# Shaping a Minibinder for a Cupin Domain

The target is a cupin type-2 domain-containing protein, a member of a family built around a small β-barrel.

Its binding site includes a run of β-strand backbone, a hydrophobic pocket bordered by histidines, and neighboring loops and helical surface. The starting design is an 83-residue minibinder that reaches these features with two helices, a short strand and the loops between them.

Target sequence: MTDPREELTSSDKKREELIGKVLATNDLLQYQDGTVASRMIVFKKAGTITLFAFDAGEGLSEHSAPYDAILTVTDGEADVTIEGKPFTVRAGEMIILPANKPHGVQAKKRFKMTLTMIRE

Starting binder sequence: SEQEKQEKKLIKLMKKLSKLAKKDIKKIEKKRGKKISKKDAYFLFDGIDPEKLEGVISVNPKYYKEMSKKVKKLYKEVLKMMV

The two are predicted to dock like this:
């Protein structure tokens, strides 16, 4: 029986393909019709950086995470809810989702974002 | 640790997602009378192995709409682990 973490760590080679290159963030992940696409470009003990592309009408319903999360919009705009309060986050802007508080994300129109977590 | 618990939970959800999605793919193959390659059937971008969690968890758009509600719901639960 394999250790779950060993199942997660078998390919540092794909991460290395991104190291030392200028990355056009919006080119790293394409919208997919009728769904949400994601790409975790950094997955380390200390933290994660994940890209998301939301098609129009898609979203992630209310939930919480045990870490503060930095949500940065890179294309379009996101409707973000934190503890029931609505925010609009536009390309070039960010919002910090507080740890252990409910939040959600909705795409009226398609948008892309990065999601950064610092874990300790 | 909390990190280890979160990682174990994510792996468990990803394994369950893969298992259920494979069942839906078999139903699609029967309906279409044609085999679907593993590359076309995975819920992962760029052929990224779910063991690695590097990169992308996505649904092939060609097949996402044909997936069961259970698979679509579980996919959203996996994404919520990342937000």
């Amino acid at each position: 029986m394999t250790d779950p973490r060993e199942e997660l760590t078998s390919s540092d080679k794909k991460r290395e393909e991104l190291i030392g290159k200028v990355l056009a963030t919006n080119d790293l992940l394409q919208y997919q019709d009728g769904t949400v696409a994601s790409r975790m470009i950094v997955f380390k003990k200390a933290g994660t950086i994940t890209l998301f592309a939301f098609d129009a009408g898609e979203g992630l319903s209310e939930h919480s995470a045990p870490y503060d999360a930095i949500l940065t919009v890179t294309d379009g705009e996101a409707d973000v809810t934190i503890e029931g309060k609505p925010f609009t986050v536009r390309a070039g802007e960010m919002i910090i989702l507080p740890a252990n508080k409910p939040h959600g994300v909705q795409a009226k129109k398609r948008f892309k974002m990065t999601l950064t977590m610092i874990r300790e | 640790s909390e990190q280890e618990k979160q990682e174990k939970k994510l792996i468990k959800l990803m394994k369950k997602l893969s298992k259920l999605a494979k069942k839906d793919i078999k139903k699609i193959e029967k309906k279409r009378g044609k085999k679907i390659s593993k590359k076309d059937a995975y819920f992962l971008f760029d052929g990224i192995d779910p063991e690695k969690l590097e990169g992308v968890i996505s649904v092939n758009p060609k097949y996402y709409k044909e997936m069961s509600k259970k698979v679509k719901k579980l996919y959203k639960e996996v994404l919520k682990m990342m937000v």

Every structure here is predicted, and every binding outcome is inferred from those structures rather than measured. Each round makes one substitution in the template, the best design so far, and is judged against it.

## The helices

Round 1 makes Y75A in the binder's second helix, and the variant is predicted to bind more weakly than the template. Binder Tyr75 hydrogen-bonds to the backbone of target Val36, whereas alanine keeps no stable contact. The binder shifts, its Lys76 loses a hydrogen bond to target Gly59, and its Val83 leaves target His63. The tyrosine probably helps position this helix, using a reach and a hydroxyl that alanine lacks.

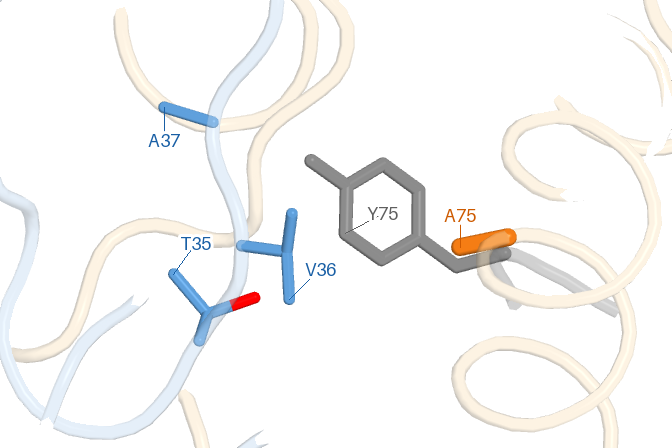
Y75A beside target Thr35, Val36 and Ala37, with the old side chain in gray, the new one in orange and target residues in blue. Throughout, dashed lines are the polar contacts of just the one model drawn; only those that persist from model to model count as bonds in the text.

In round 2, after K15F in the first helix, predicted binding remains comparable. Neither lysine nor phenylalanine engages the target consistently. The pose changes, with binder Ile11 and Gly55 gaining contact with target Phe43 while binder Leu53 loses it, but the new aromatic ring finds no partner. The template keeps Lys15.

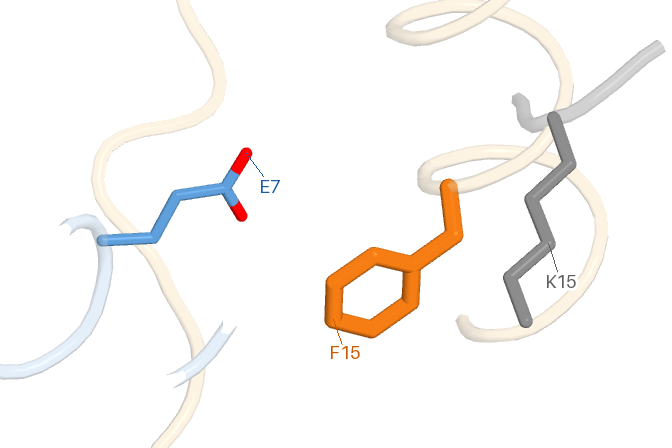
K15F, shown with target Glu7.

Round 3 tries E7N in the same helix, which seems to help modelled binding. Binder Glu7 rests against target Phe43 and forms a salt bridge with target Arg119. Asparagine keeps the packing and hydrogen-bonds to the arginine instead. Binder Leu10 now also reaches Phe43, and binder Gln3 trades its hydrogen bond to target Lys45 for bonds to Tyr67 and Arg119.

The shorter, neutral side chain may let the helix settle more favorably, outweighing a salt bridge, which often contributes little when exposed to water. E7N is carried forward as the new template.

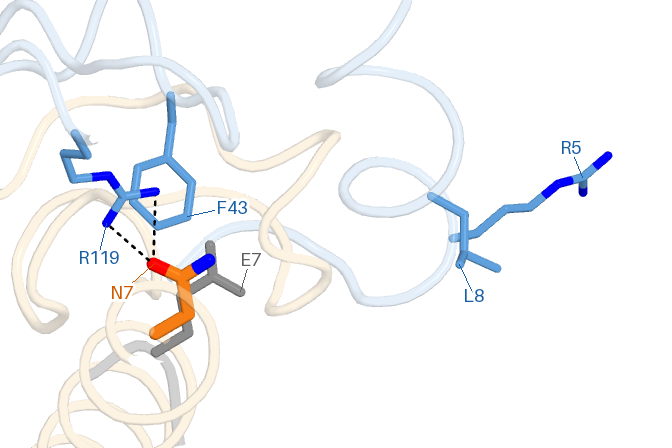
E7N among target Arg5, Leu8, Phe43 and Arg119.

## The central strand and its loops

The round 4 binder, with the loop substitution P50I, is predicted to be comparable to the template. Binder Pro50 lies against target Phe43, but isoleucine has no lasting contact. Binder Gly55 and Ile57 engage Phe43 instead, which may offset the loss. Pro50 stays.

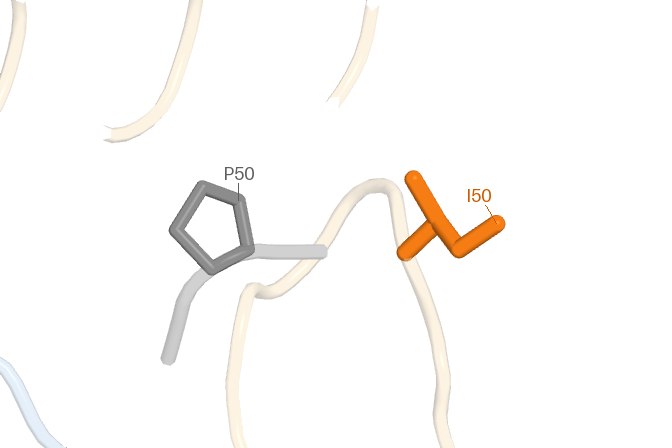
P50I, with the old binder laid onto the new pose and no target residue near enough to draw.

In round 5, after Y64R in the loop following the strand, predicted binding deteriorates. Binder Tyr64 packs against target Thr35. Arginine instead touches target Gly34 and hydrogen-bonds to the backbones of Asp33 and Gly34. The binder moves, losing the salt bridge from its Glu54 to target Arg15 and the contact from its Met82 to target Thr50. The new hydrogen bonds apparently do not repay the lost ring packing and altered pose, so Tyr64 is retained.

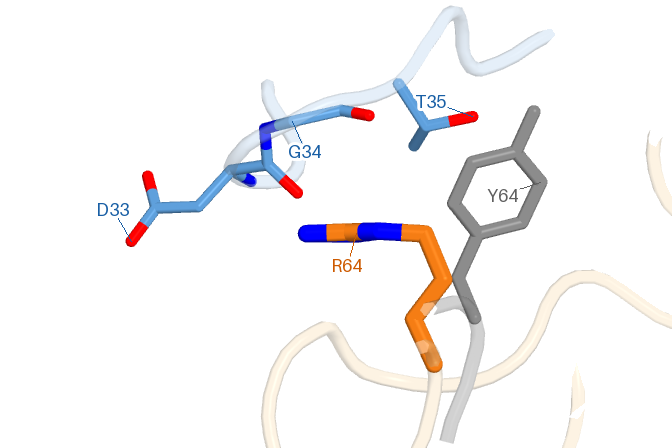
Y64R beside target Asp33, Gly34 and Thr35.

Round 6 tests K52E, in the loop before the strand, and it appears neutral for computed binding. The backbone of binder Lys52 hydrogen-bonds to target Ser11, while glutamate holds no steady contact. Neither that bond nor the positive charge seems essential, and the template is unchanged.

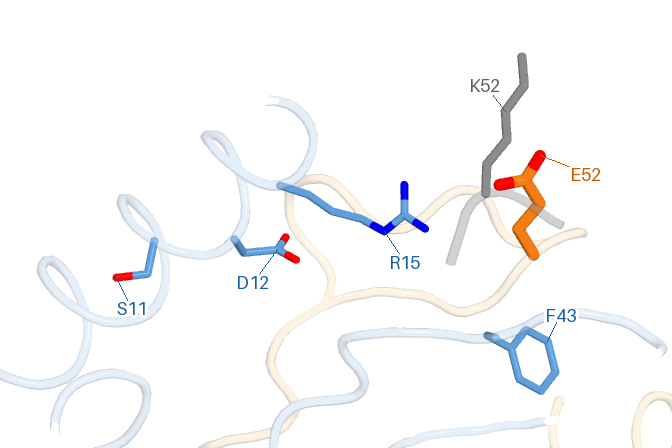
K52E with target Ser11, Asp12, Arg15 and Phe43.

With E54Q, in round 7, the binder is expected to perform about as well as the template. Binder Glu54, just before the strand, packs and pairs its charge with target Arg15. Neutral glutamine cannot form that salt bridge and lies against target Lys44. Binder Gly55 and Ile57 again pick up target Phe43, possibly in compensation. The substitution is not kept.

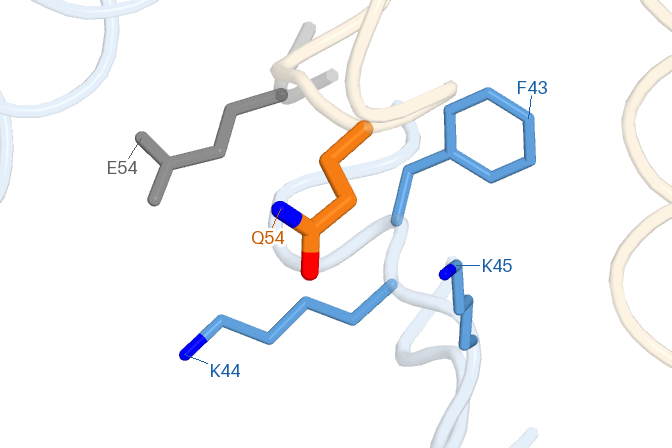
E54Q near target Phe43, Lys44 and Lys45, with the old binder laid onto the new pose.

After V56F in the strand, in round 8, modelled binding remains comparable. Binder Val56 touches target Arg39, whereas the larger ring meets target Lys14, Arg15, Leu18 and Ile41. The aliphatic portions of these side chains suit phenylalanine, but the pose shifts and binder Glu2 and Gln6 leave target Pro66. Local gains may be cancelled by distant losses, and Val56 stays.

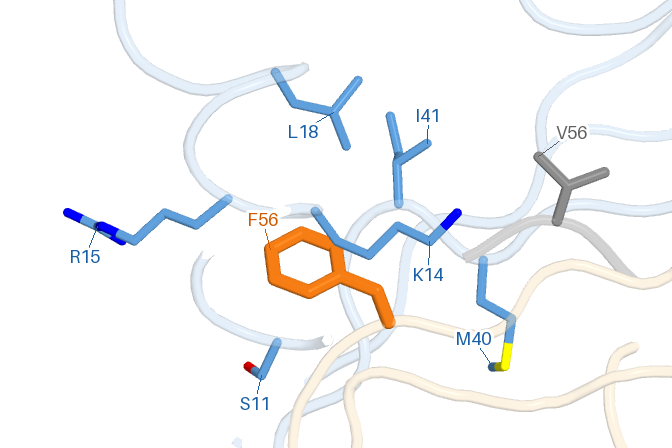
V56F among target Lys14, Arg15, Leu18 and Ile41, with the old binder superimposed on the new pose.

Round 9 makes P50G, which looks binding-neutral in the prediction. Glycine gives up proline's contact with target Phe43 and allows the loop more freedom. Since both isoleucine and glycine are tolerated, neither the contact nor proline's rigidity appears critical. The template remains as it is.

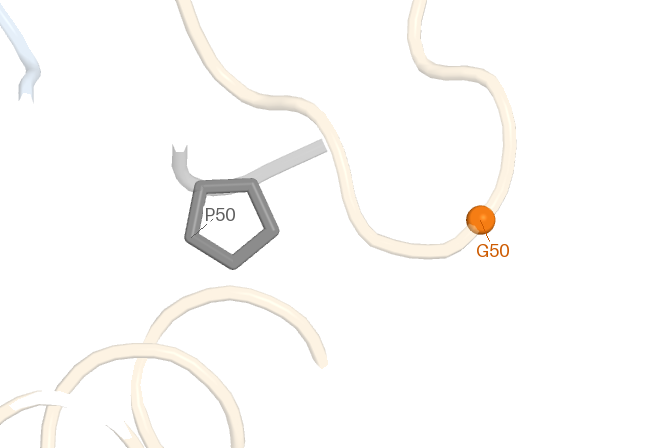
P50G, with the old binder overlaid on the new pose and no target residue within drawing range.

In round 10, the binder carrying F45I is predicted to roughly match the template. Neither hydrophobic side chain at this loop position makes a persistent target contact. Elsewhere the first helix exchanges partners, gaining contacts with target Met40, Phe43 and Lys45 while losing some with Pro66 and Tyr67. Phe45 is retained.

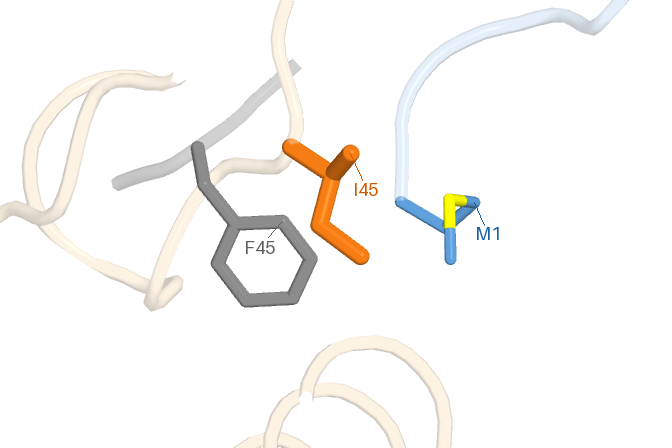
F45I, shown with target Met1.

In round 11, after I57A in the strand, predicted binding improves. Binder Ile57 hydrogen-bonds through its backbone to target Ser38, but Ala57 pairs with the backbone of target Met40, a two-residue change of register. In this arrangement binder Gly55 pairs with target Phe43 and binder Val59 with target Ser38. Binder Asn7 also gains a hydrogen bond to the backbone of target Lys44, and binder Ile11 reaches Phe43, although the salt bridge to target Arg15 is lost.

Removing a bulky side chain may let the strand and first helix fit the target together more easily. The Gly55 pairing alone is unlikely to explain the gain, since it also appears in neutral rounds. I57A joins E7N in the template.

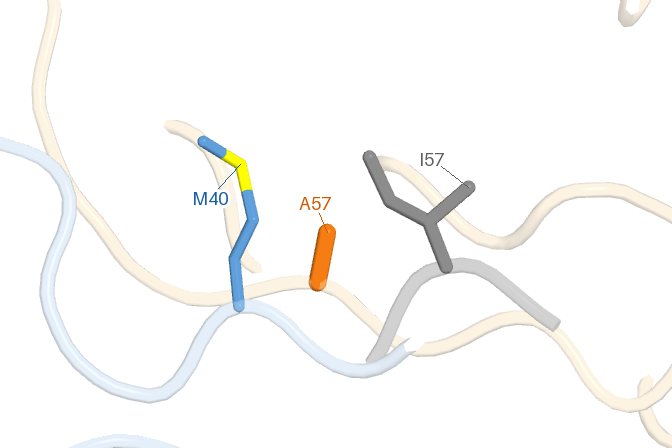
I57A beside target Met40, with the old binder laid onto the new pose.

## The chain ends

Round 12 introduces Q6Y near the start of the first helix, and it seems to hurt modelled binding. Binder Gln6 touches target Pro66, while tyrosine spreads across target Ala65, Pro66 and Tyr67. Binder Gln3 also turns to that loop, giving up its packing with target Lys45 and Arg119, and binder Asn7 leaves target Phe43. The ring plausibly draws the helix away from a more useful surface. Gln6 stays.

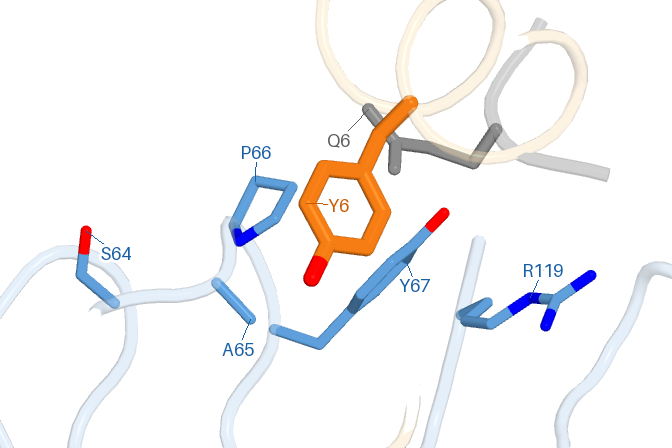
Q6Y with target Ser64, Ala65, Pro66, Tyr67 and Arg119.

The round 13 binder, with E4D, is computed to be on a par with the template. Binder Glu4 lies against target Lys45, which the shorter aspartate only grazes. The hydrogen bond from binder Asn7 to target Lys44 also disappears, suggesting that neither contact is decisive. The template keeps Glu4.

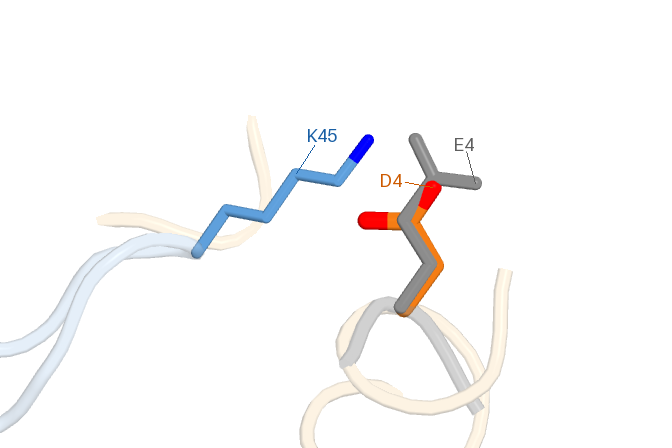
E4D beside target Lys45.

In round 14, after V83I at the C-terminus, predicted binding is little changed. Binder Val83 sits among target Phe52, Leu60, His63, Met113 and Leu115, with its backbone hydrogen-bonded to target His103. Isoleucine preserves most of this, adding target Phe54 and losing His63. The pocket seems to accommodate the extra carbon without rewarding it, so Val83 remains.

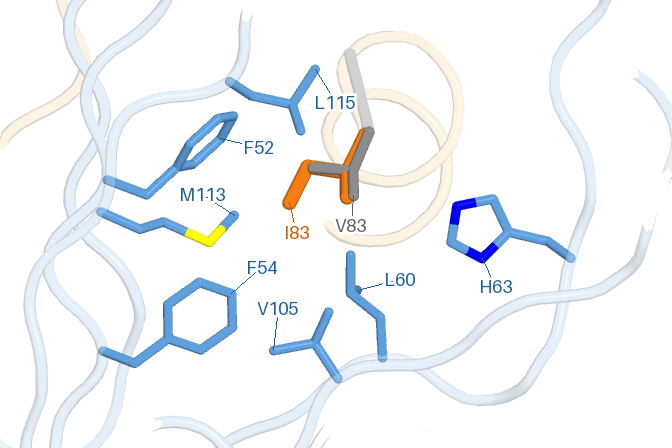
V83I among target Phe52, Phe54, Leu60, His63, Val105, Met113 and Leu115.

## The loop facing the target's helix

Round 15 tries D49F, which appears to weaken predicted binding. Binder Asp49 only brushes target Ser11, and phenylalanine finds no stable partner, so the local contacts do not explain the result. The pose does shift: binder Leu10 and Ile11 leave target Phe43 as binder Glu2, Gln3 and Gln6 engage target Tyr67. The resemblance to Q6Y suggests an indirect cost from displacing the first helix. Asp49 is retained.

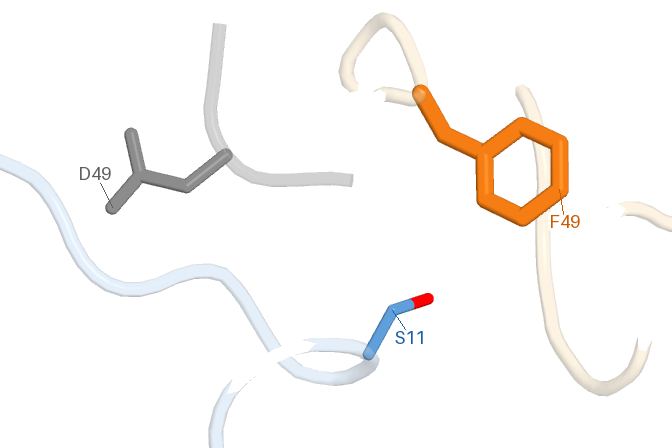
D49F near target Ser11, with the old binder superimposed on the new pose.

With D46E, in round 16, the binder is predicted to be comparable to the template. Binder Asp46 forms a backbone hydrogen bond to target Ser10 and a salt bridge with target Lys14. Glutamate keeps the former and replaces the latter with a backbone bond to target Ser11, apparently an even exchange. It is not adopted.

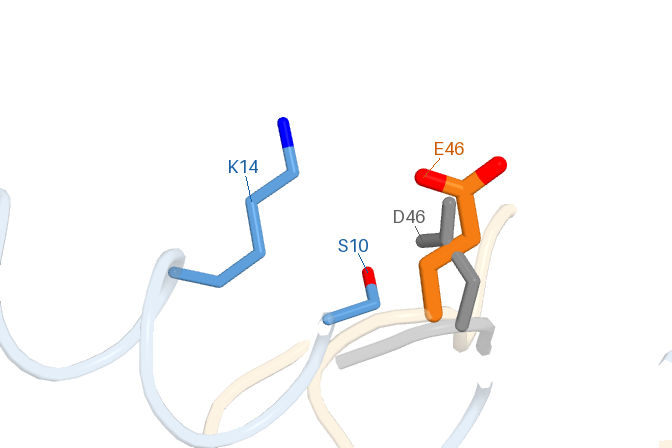
D46E with target Ser10 and Lys14.

## The whole interface

The best design carries E7N and I57A. It is predicted to bind far better than the starting design, and its interface is modelled with confidence.

Final binder sequence: SEQEKQNKKLIKLMKKLSKLAKKDIKKIEKKRGKKISKKDAYFLFDGIDPEKLEGVASVNPKYYKEMSKKVKKLYKEVLKMMV

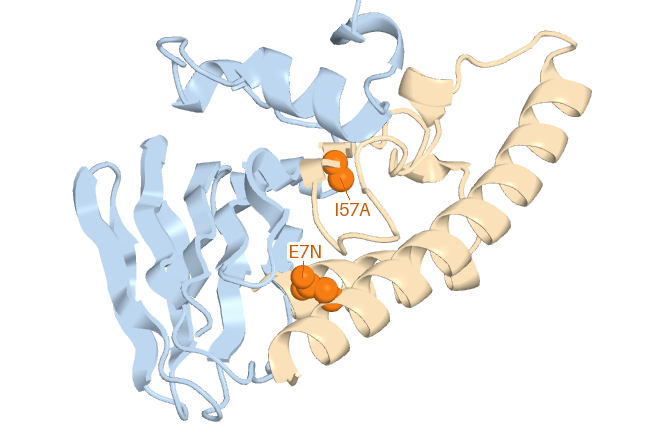
The whole final complex, with the target in pale blue, the binder in pale orange and the side chains changed by E7N and I57A as orange spheres.

The predictions favor a binder strand whose backbone at positions 55, 57 and 59 pairs with target Phe43, Met40 and Ser38, with small alanine preferred to isoleucine at 57. In the first helix they favor a short, neutral amide at position 7 to bond with target Arg119, and the best design places hydrophobic Leu10 and Ile11 against target Phe43.

Farther along the binder, tyrosine is preferred to arginine at 64, where it packs against target Thr35, and to alanine at 75, where it bonds to the backbone of target Val36. Binder Leu79, Met82 and Val83 supply hydrophobic packing around target Phe52. Of these, only position 83 is varied, and it accepts either valine or isoleucine.

The predictions disfavor those replacements of the tyrosines, as well as the aromatic substitutions at binder positions 6 and 49, both of which loosen the first helix's contact with target Phe43. Added bulk brings no predicted gain wherever it is tried, while both improvements come from smaller side chains that seem to let the surrounding interface fit better.